Mutating a minibinder against a DUF4286 protein

A phenylalanine stands out from a β-strand of the target, a DUF4286 domain-containing protein from Sphingobacteriaceae. In the starting complex, both a helix and a strand of a 65-residue minibinder rest against its ring. All structures and binding outcomes described here are computed, not measured.

Target sequence: MYLYNISIISEESVHQEIVSWIKENLLNNTTFNPHFLEMLNSPHEGVTYCLQIQVPSEEDIALFQQNHLIHLQNEILSKYKDKAFIFDSTMKYL

Starting binder: MVTFTVEASADDKSIEKMKEEVEENAKAQGVPDKWIEILKDLHERISRALGPGTKVLIETRFRQN

The two are predicted to dock like this:
Amino acid sequence: MYLYNISIISEESVHQEIVSWIKENLLNNTTFNPHFLEMLNSPHEGVTYCLQIQVPSEEDIALFQQNHLIHLQNEILSKYKDKAFIFDSTMKYL
Amino acid sequence: MVTFTVEASADDKSIEKMKEEVEENAKAQGVPDKWIEILKDLHERISRALGPGTKVLIETRFRQN
Repeated sequence: MYLYNISIISEESVHQEIVSWIKENLLNNTTFNPHFLEMLNSPHEGVTYCLQIQVPSEEDIALFQQNHLIHLQNEILSKYKDKAFIFDSTMKYL
Repeated sequence: MVTFTVEASADDKSIEKMKEEVEENAKAQGVPDKWIEILKDLHERISRALGPGTKVLIETRFRQN
């Protein structure tokens, strides 16, 4: 069993646009039922969001990346270059 | 691309140890100090959100723009 997390660190100037894009273009077009979260009280500048899925296999993570992460990365590169950054984490339950 | 793996759980001692491991691994791979502090904070928050009694092996990747 795996938890896959994508962290998006956004400048305040563009954070609402990124949230709207994720809701309209990722959450509405996926069968993975991701949880979409904001990290509160961050000690760092900007706003941090997380997309999380819980899946039984690494193959499911690869499908989520191919179907959804790539489009989010392309949107950030095209419209929000240097204003938003992505870290992703694959977590294996022990 | 930078990737590293740490073990995490939600208790304070494990989180401090995990943050030290994140820093050590990230430095060894040439991650700038600015990103190391962000990575440590992200790993702590994710680990606390898992809740007590949950233990995970975390593999983290930096996706550059």

That phenylalanine is target F87. The binder's second strand pairs with the target backbone from I86 to L94, and its second helix lies alongside; these are "the strand" and "the helix" below. Every mutation is in the binder, and each mutant is made from and compared with the working design, the best so far.

What do E37→Y + I38→R in the helix and T60→K + F62→W in the strand do together?

Result: Predicted affinity falls sharply, and no reliable complex emerges. Binder I38 originally rests on target H44, binder T60 hydrogen-bonds to target S89, and binder F62 meets target F87. Larger or charged replacements may not fit there.

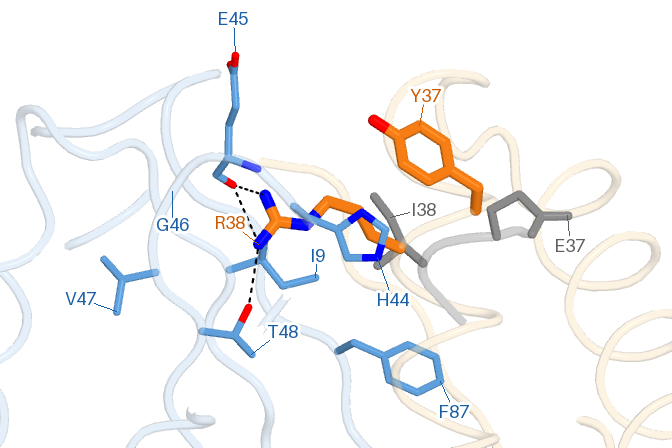
I38→R + E37→Y near target H44 and E45, with old side chains gray, new ones orange and target residues blue. Here and below, any dashes link polar atoms that lie close in one sampled model; only those that persist from model to model count as bonds in the text.

How does R45→M + I58→T, in the helix and strand respectively, compare?

Result: Predicted binding is essentially unchanged, and the starting design stays. Methionine keeps arginine's contact with target M39 but cannot replace its hydrogen bonds to the backbone of target L40 and N41. Threonine still reaches target M91.

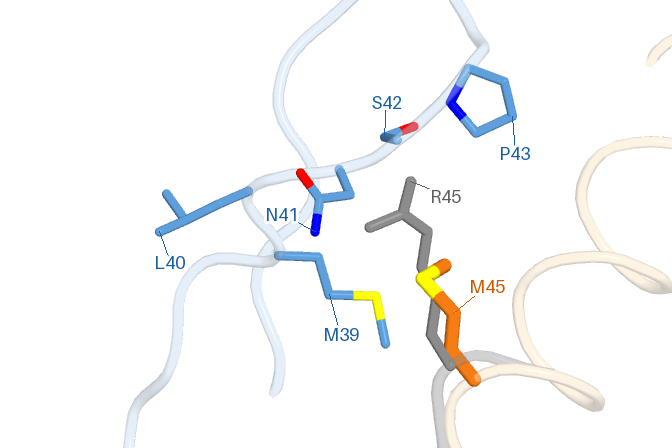
R45→M beside target M39, L40 and N41.

What follows from K55→M + R63→P, in the loops flanking the strand?

Result: This mutant is predicted to bind far better and becomes the working design. Position 55 keeps its backbone hydrogen bond and packing with target L94. Proline gives up a backbone bond to target I86 and a salt bridge to D88, settling against target F85 and F87, while binder R61 now packs against target D88. Proline's rigid, nonpolar ring may suit this aromatic patch, although the mutations are not tested separately.

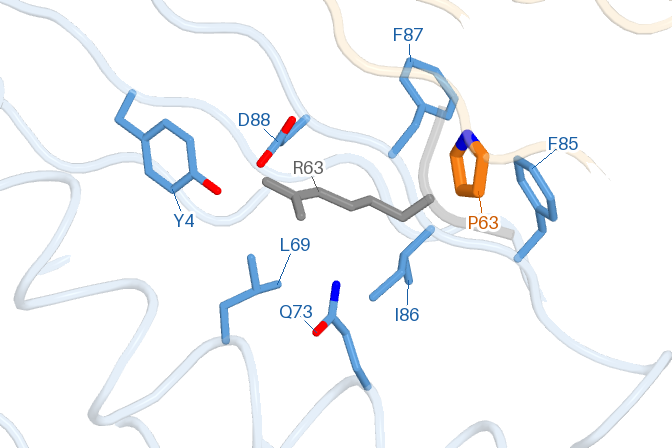
R63→P among target F85, I86, F87 and D88.

How does M55→F + V56→F + I58→T + P63→I fare along the strand and its loops?

Result: It comes out far behind in the prediction. Binder V56 spans target M91, K92 and Y93, whereas phenylalanine keeps only M91, which threonine at 58 merely grazes. Isoleucine at 63 restores the backbone bond to target I86, so poorer packing elsewhere may outweigh that gain.

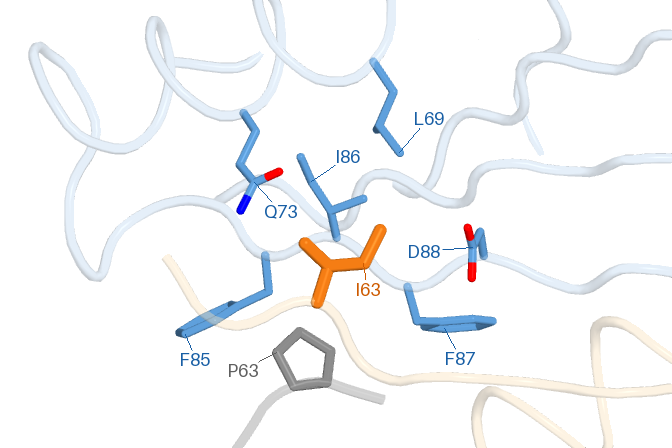
P63→I near target L69, Q73 and I86.

What happens with W35→M + L39→V in the helix?

Result: The predicted effect is strongly negative. Methionine retains tryptophan's contact with target F85 but loses target I9, and valine still touches target F87. Shrinking both side chains may loosen the packing in this setting.

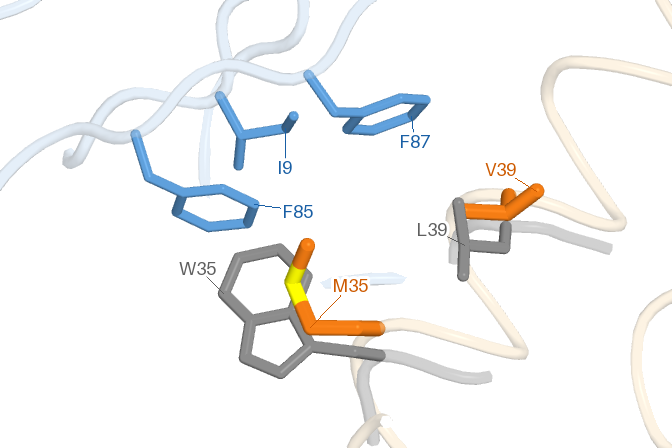
W35→M + L39→V facing target I9, F85 and F87.

What does R61→A do in the strand?

Result: It is predicted to diminish binding greatly, leaving no dependable binding pose. Arginine pairs with target D88 through the backbone, lies against it and forms a salt bridge with it. Alanine has neither the reach nor the charge, which probably explains the loss.

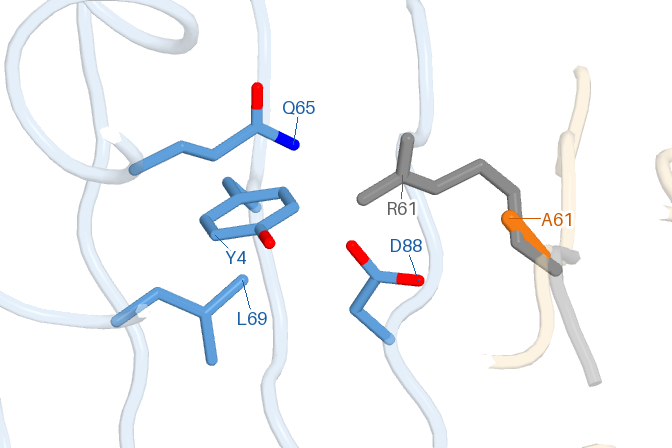
R61→A opposite target D88.

Where does L50→M + M55→W + E59→S + R61→H, running from helix to strand, place?

Result: It lands far behind in the prediction. Methionine at 50 gains packing on target L3, M91 and Y93, and serine preserves the backbone bond to target T90. However, tryptophan loses hold of target L94, and histidine hydrogen-bonds to target D88 without the salt bridge. Either loss could matter.

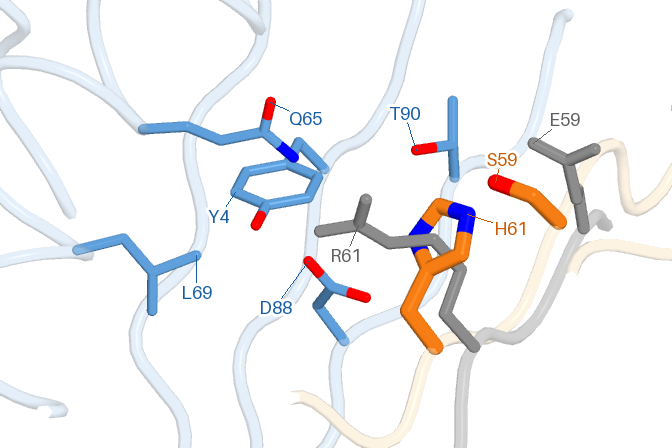
R61→H + E59→S beside target D88 and T90.

What about E37→Q + R45→N + V56→A + L57→F, split between helix and strand?

Result: Predicted affinity falls steeply, and the binder cannot be placed with confidence. Shorter side chains may forfeit the packing of binder R45 on target M39 and of binder V56 on target M91 to Y93.

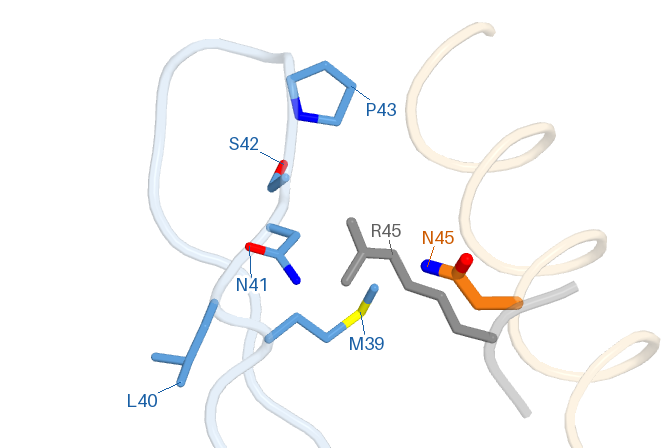
R45→N near target M39, L40 and N41.

How do helix mutation I38→D and strand mutation I58→R act together?

Result: The mutant is predicted to bind much worse, with no trustworthy pose. The isoleucines lie against target H44 and M91, respectively, and burying charges in their place is probably costly.

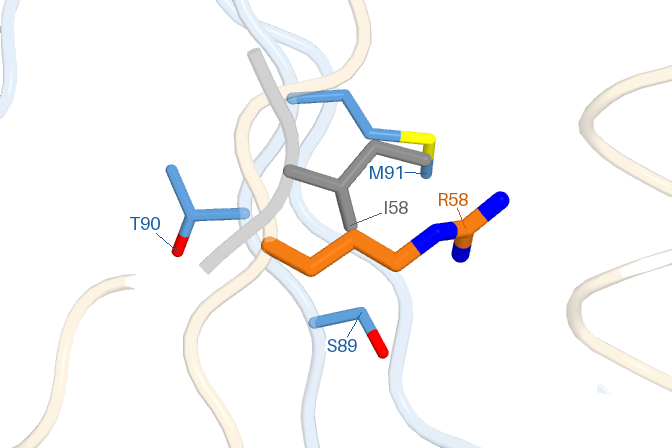
I58→R beside target S89, T90 and M91.

What comes of T3→I + F62→I, in the binder's first and second strands?

Result: The predicted effect is large and negative. Position 3 makes no lasting target contact either way. Position 62 keeps target F85 but loses F87, and binder P63 slips off target F85, suggesting poorer coverage of the aromatic patch in this mutant.

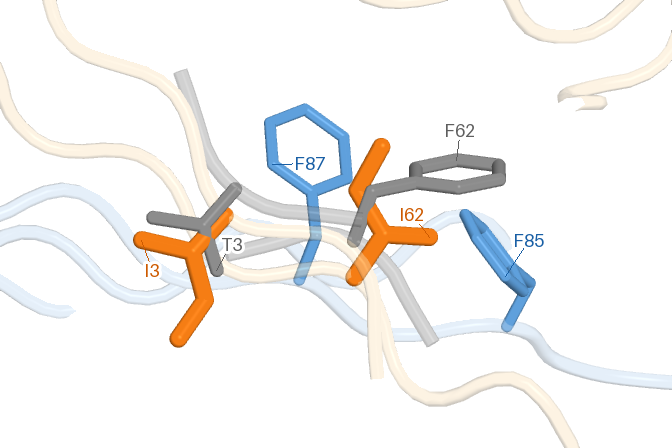
F62→I + T3→I, shown with target F85 and F87.

How does H43→Y in the helix perform?

Result: Predicted affinity falls a long way. Histidine only brushes target S89, while tyrosine packs against it and forms a hydrogen bond. Binder L42 loses target T48, but the contacts do not readily explain such a drop.

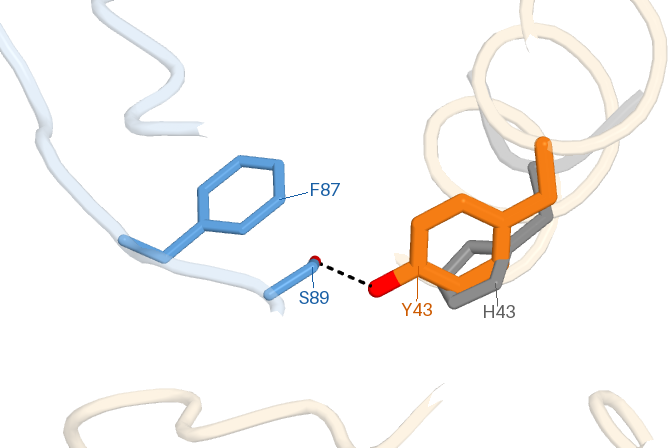
H43→Y near target F87 and S89.

What is the effect of L42→I + M55→W + V56→Y + I58→Q, across helix, loop and strand?

Result: The set is predicted to diminish binding severely. Isoleucine adds contacts with target S7 and I9, but tryptophan abandons target L94, and positions 56 and 58 lose their close packing on target M91. Bulky or polar groups may pry this end of the strand away.

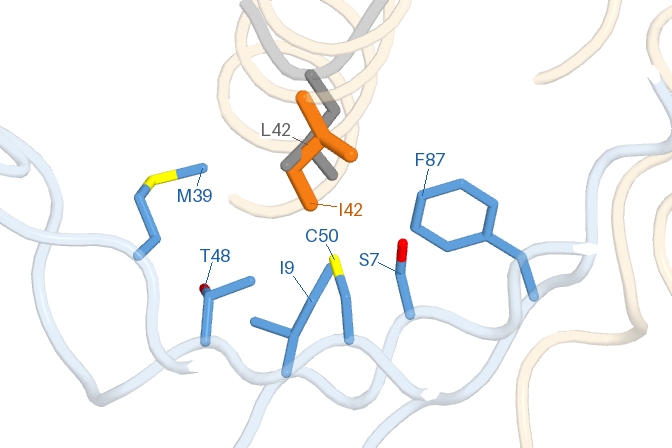
L42→I among target S7, I9, M39, T48 and F87.

What does F62→D + P63→V do at the strand's end?

Result: This mutant is predicted to bind far worse. Both positions lose target F87, with aspartate remaining on target F85 and valine shifting to target Q73 and I86. A carboxylate is probably a poor partner for aromatic rings.

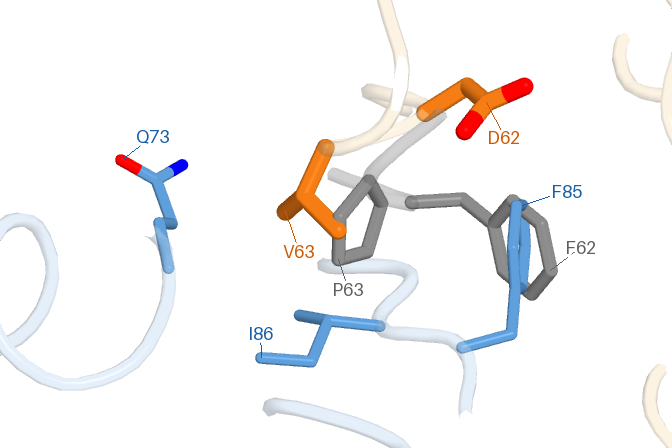
P63→V + F62→D near target Q73, F85 and I86, with the old binder laid onto the new pose.

How does L42→V in the helix compare?

Result: Predicted affinity rises, and the mutation joins the working design. Valine keeps target M39 and F87 but gives up T48, while binder I38 gains target I9. The smaller side chain may let the helix seat more comfortably.

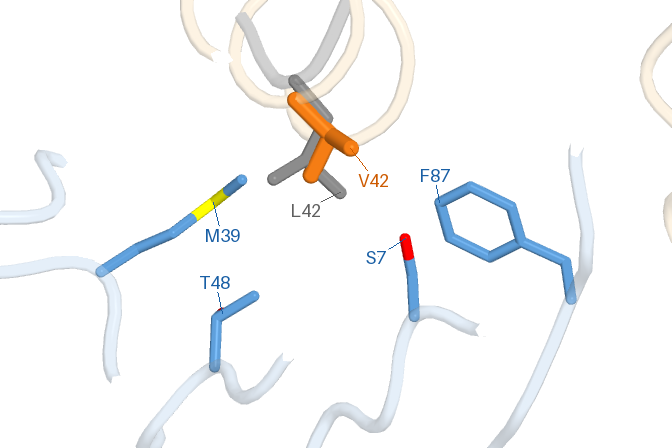
L42→V among target M39, T48 and F87.

And L39→V alone, a helical turn away?

Result: The predicted effect is strongly negative. Valine touches target F87 as leucine does, and binder I46 gains target M39, so the contacts offer no clear explanation.

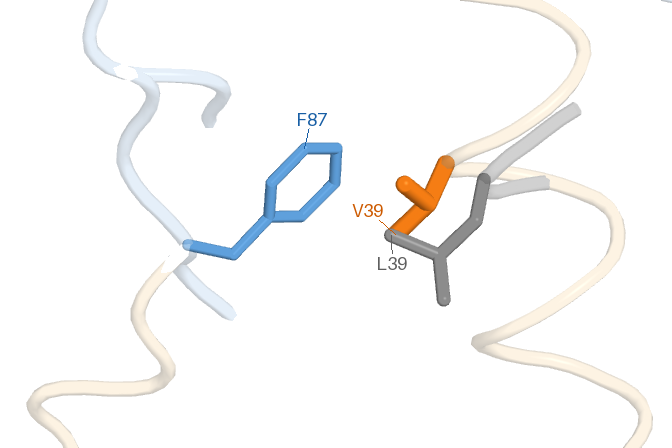
L39→V beside target F87.

What follows from W35→F + I46→Y in the helix, combined with F62→Y + P63→F at the strand's end?

Result: The mutant comes out far behind in the prediction. Tyrosine at 46 adds hydrogen bonds to target N5 and S89, and position 62 keeps its partners. Position 35 loses target I9 and position 63 leaves target F85. Added bulk or the loss of proline's rigidity may be responsible.

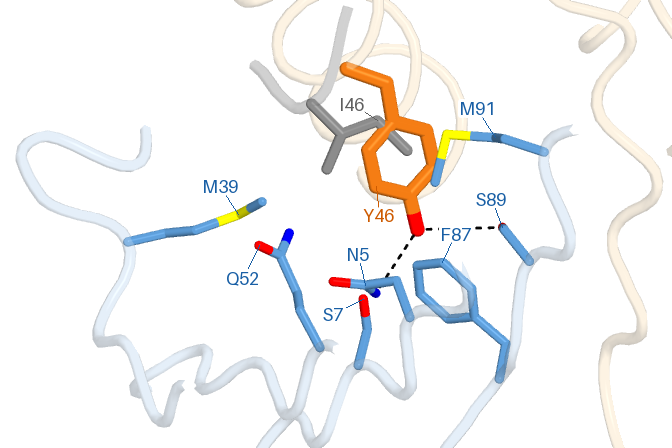
I46→Y near target N5, S89 and M91.

What follows from W35→K + L39→V + S47→V in the helix, combined with F62→I in the strand?

Result: The set is predicted to boost binding and enters the working design. Lysine and isoleucine keep target F85 while losing target I9 and F87, respectively. Valine at 39 stays on target F87, and position 47 has no stable target contact. Binder I38 gains target F85, and binder H43 replaces T60 in hydrogen-bonding to target S89. Since L39→V fares badly alone, as does F62→I alongside T3→I, their effects apparently depend on their neighbors.

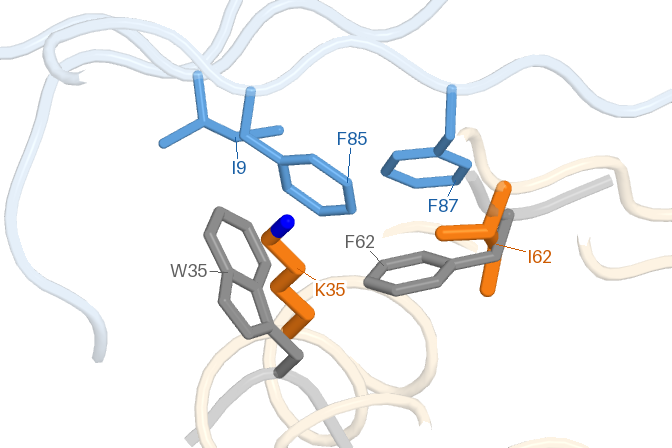
F62→I + W35→K facing target I9, F85 and F87.

How does D41→I + H43→Q in the helix fare?

Result: Predicted affinity falls heavily, and no convincing complex forms. In the working design, the aspartate rests on target P43 and H44, and the histidine bonds to target S89. Disturbing either site could account for the decline.

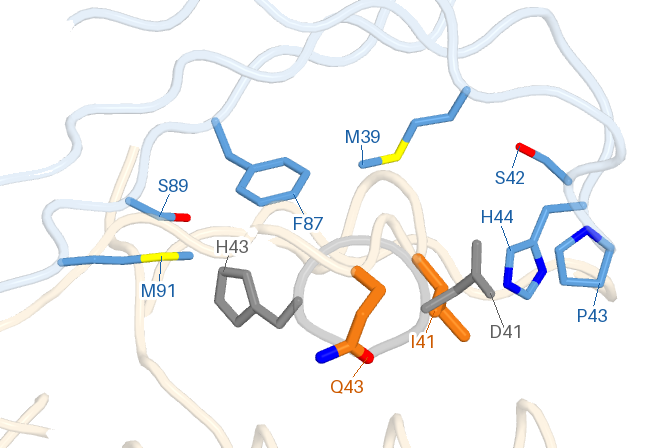
H43→Q + D41→I near target P43, H44 and S89, with the mutant laid onto the earlier design's pose.

What does R45→A + T54→K do in the helix and following loop?

Result: The mutant is predicted to bind much worse. Alanine still touches target M39 but lacks the bonds to target L40 and N41, and lysine loses threonine's contact with target Y93. The earlier R45→M mutant sheds the same bonds without a net cost, so reduced packing is the likelier cause.

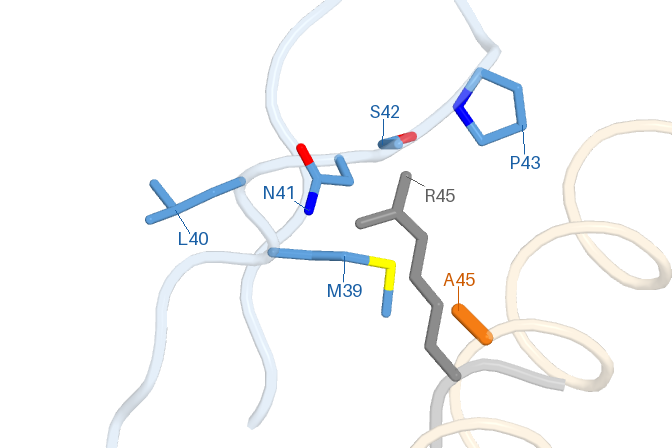
R45→A beside target M39, L40 and N41.

The best design overall carries W35→K + L39→V + L42→V + S47→V + K55→M + F62→I + R63→P. It is predicted to bind far better than the start, with a confidently modelled interface.

Final binder: MVTFTVEASADDKSIEKMKEEVEENAKAQGVPDKKIEIVKDVHERIVRALGPGTMVLIETRIPQN

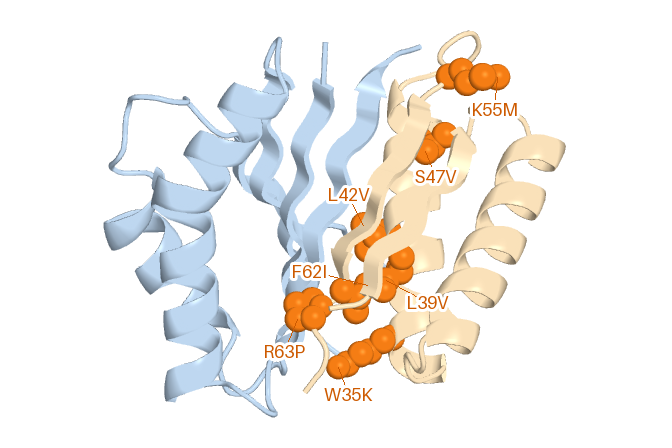
The whole final complex, with the target pale blue, the binder pale orange and side chains that differ from the start as orange spheres.

For this target, the predictions favor a binder strand whose positions 55, 57, 59 and 61 pair with the backbone of target L94, K92, T90 and D88. Arginine at 61, bridging to target D88, has especially direct support. Methionine at 55 and proline at 63 are favored as a pair, along with compact nonpolar side chains at 56 and 58 against target M91 and a hydrophobic residue at 62 against target F85.

On the helix, the predictions favor nonpolar side chains at 38, 39, 42 and 46 covering target I9, M39, F87 and M91. Valine is preferred to leucine at 42, and histidine to tyrosine at 43. Valine at 39 succeeds only in combination with other mutations. Mutants with several changes suggest avoiding charges at 38, 58 and 62, aromatic bulk at 55 and 56, and short side chains at 45.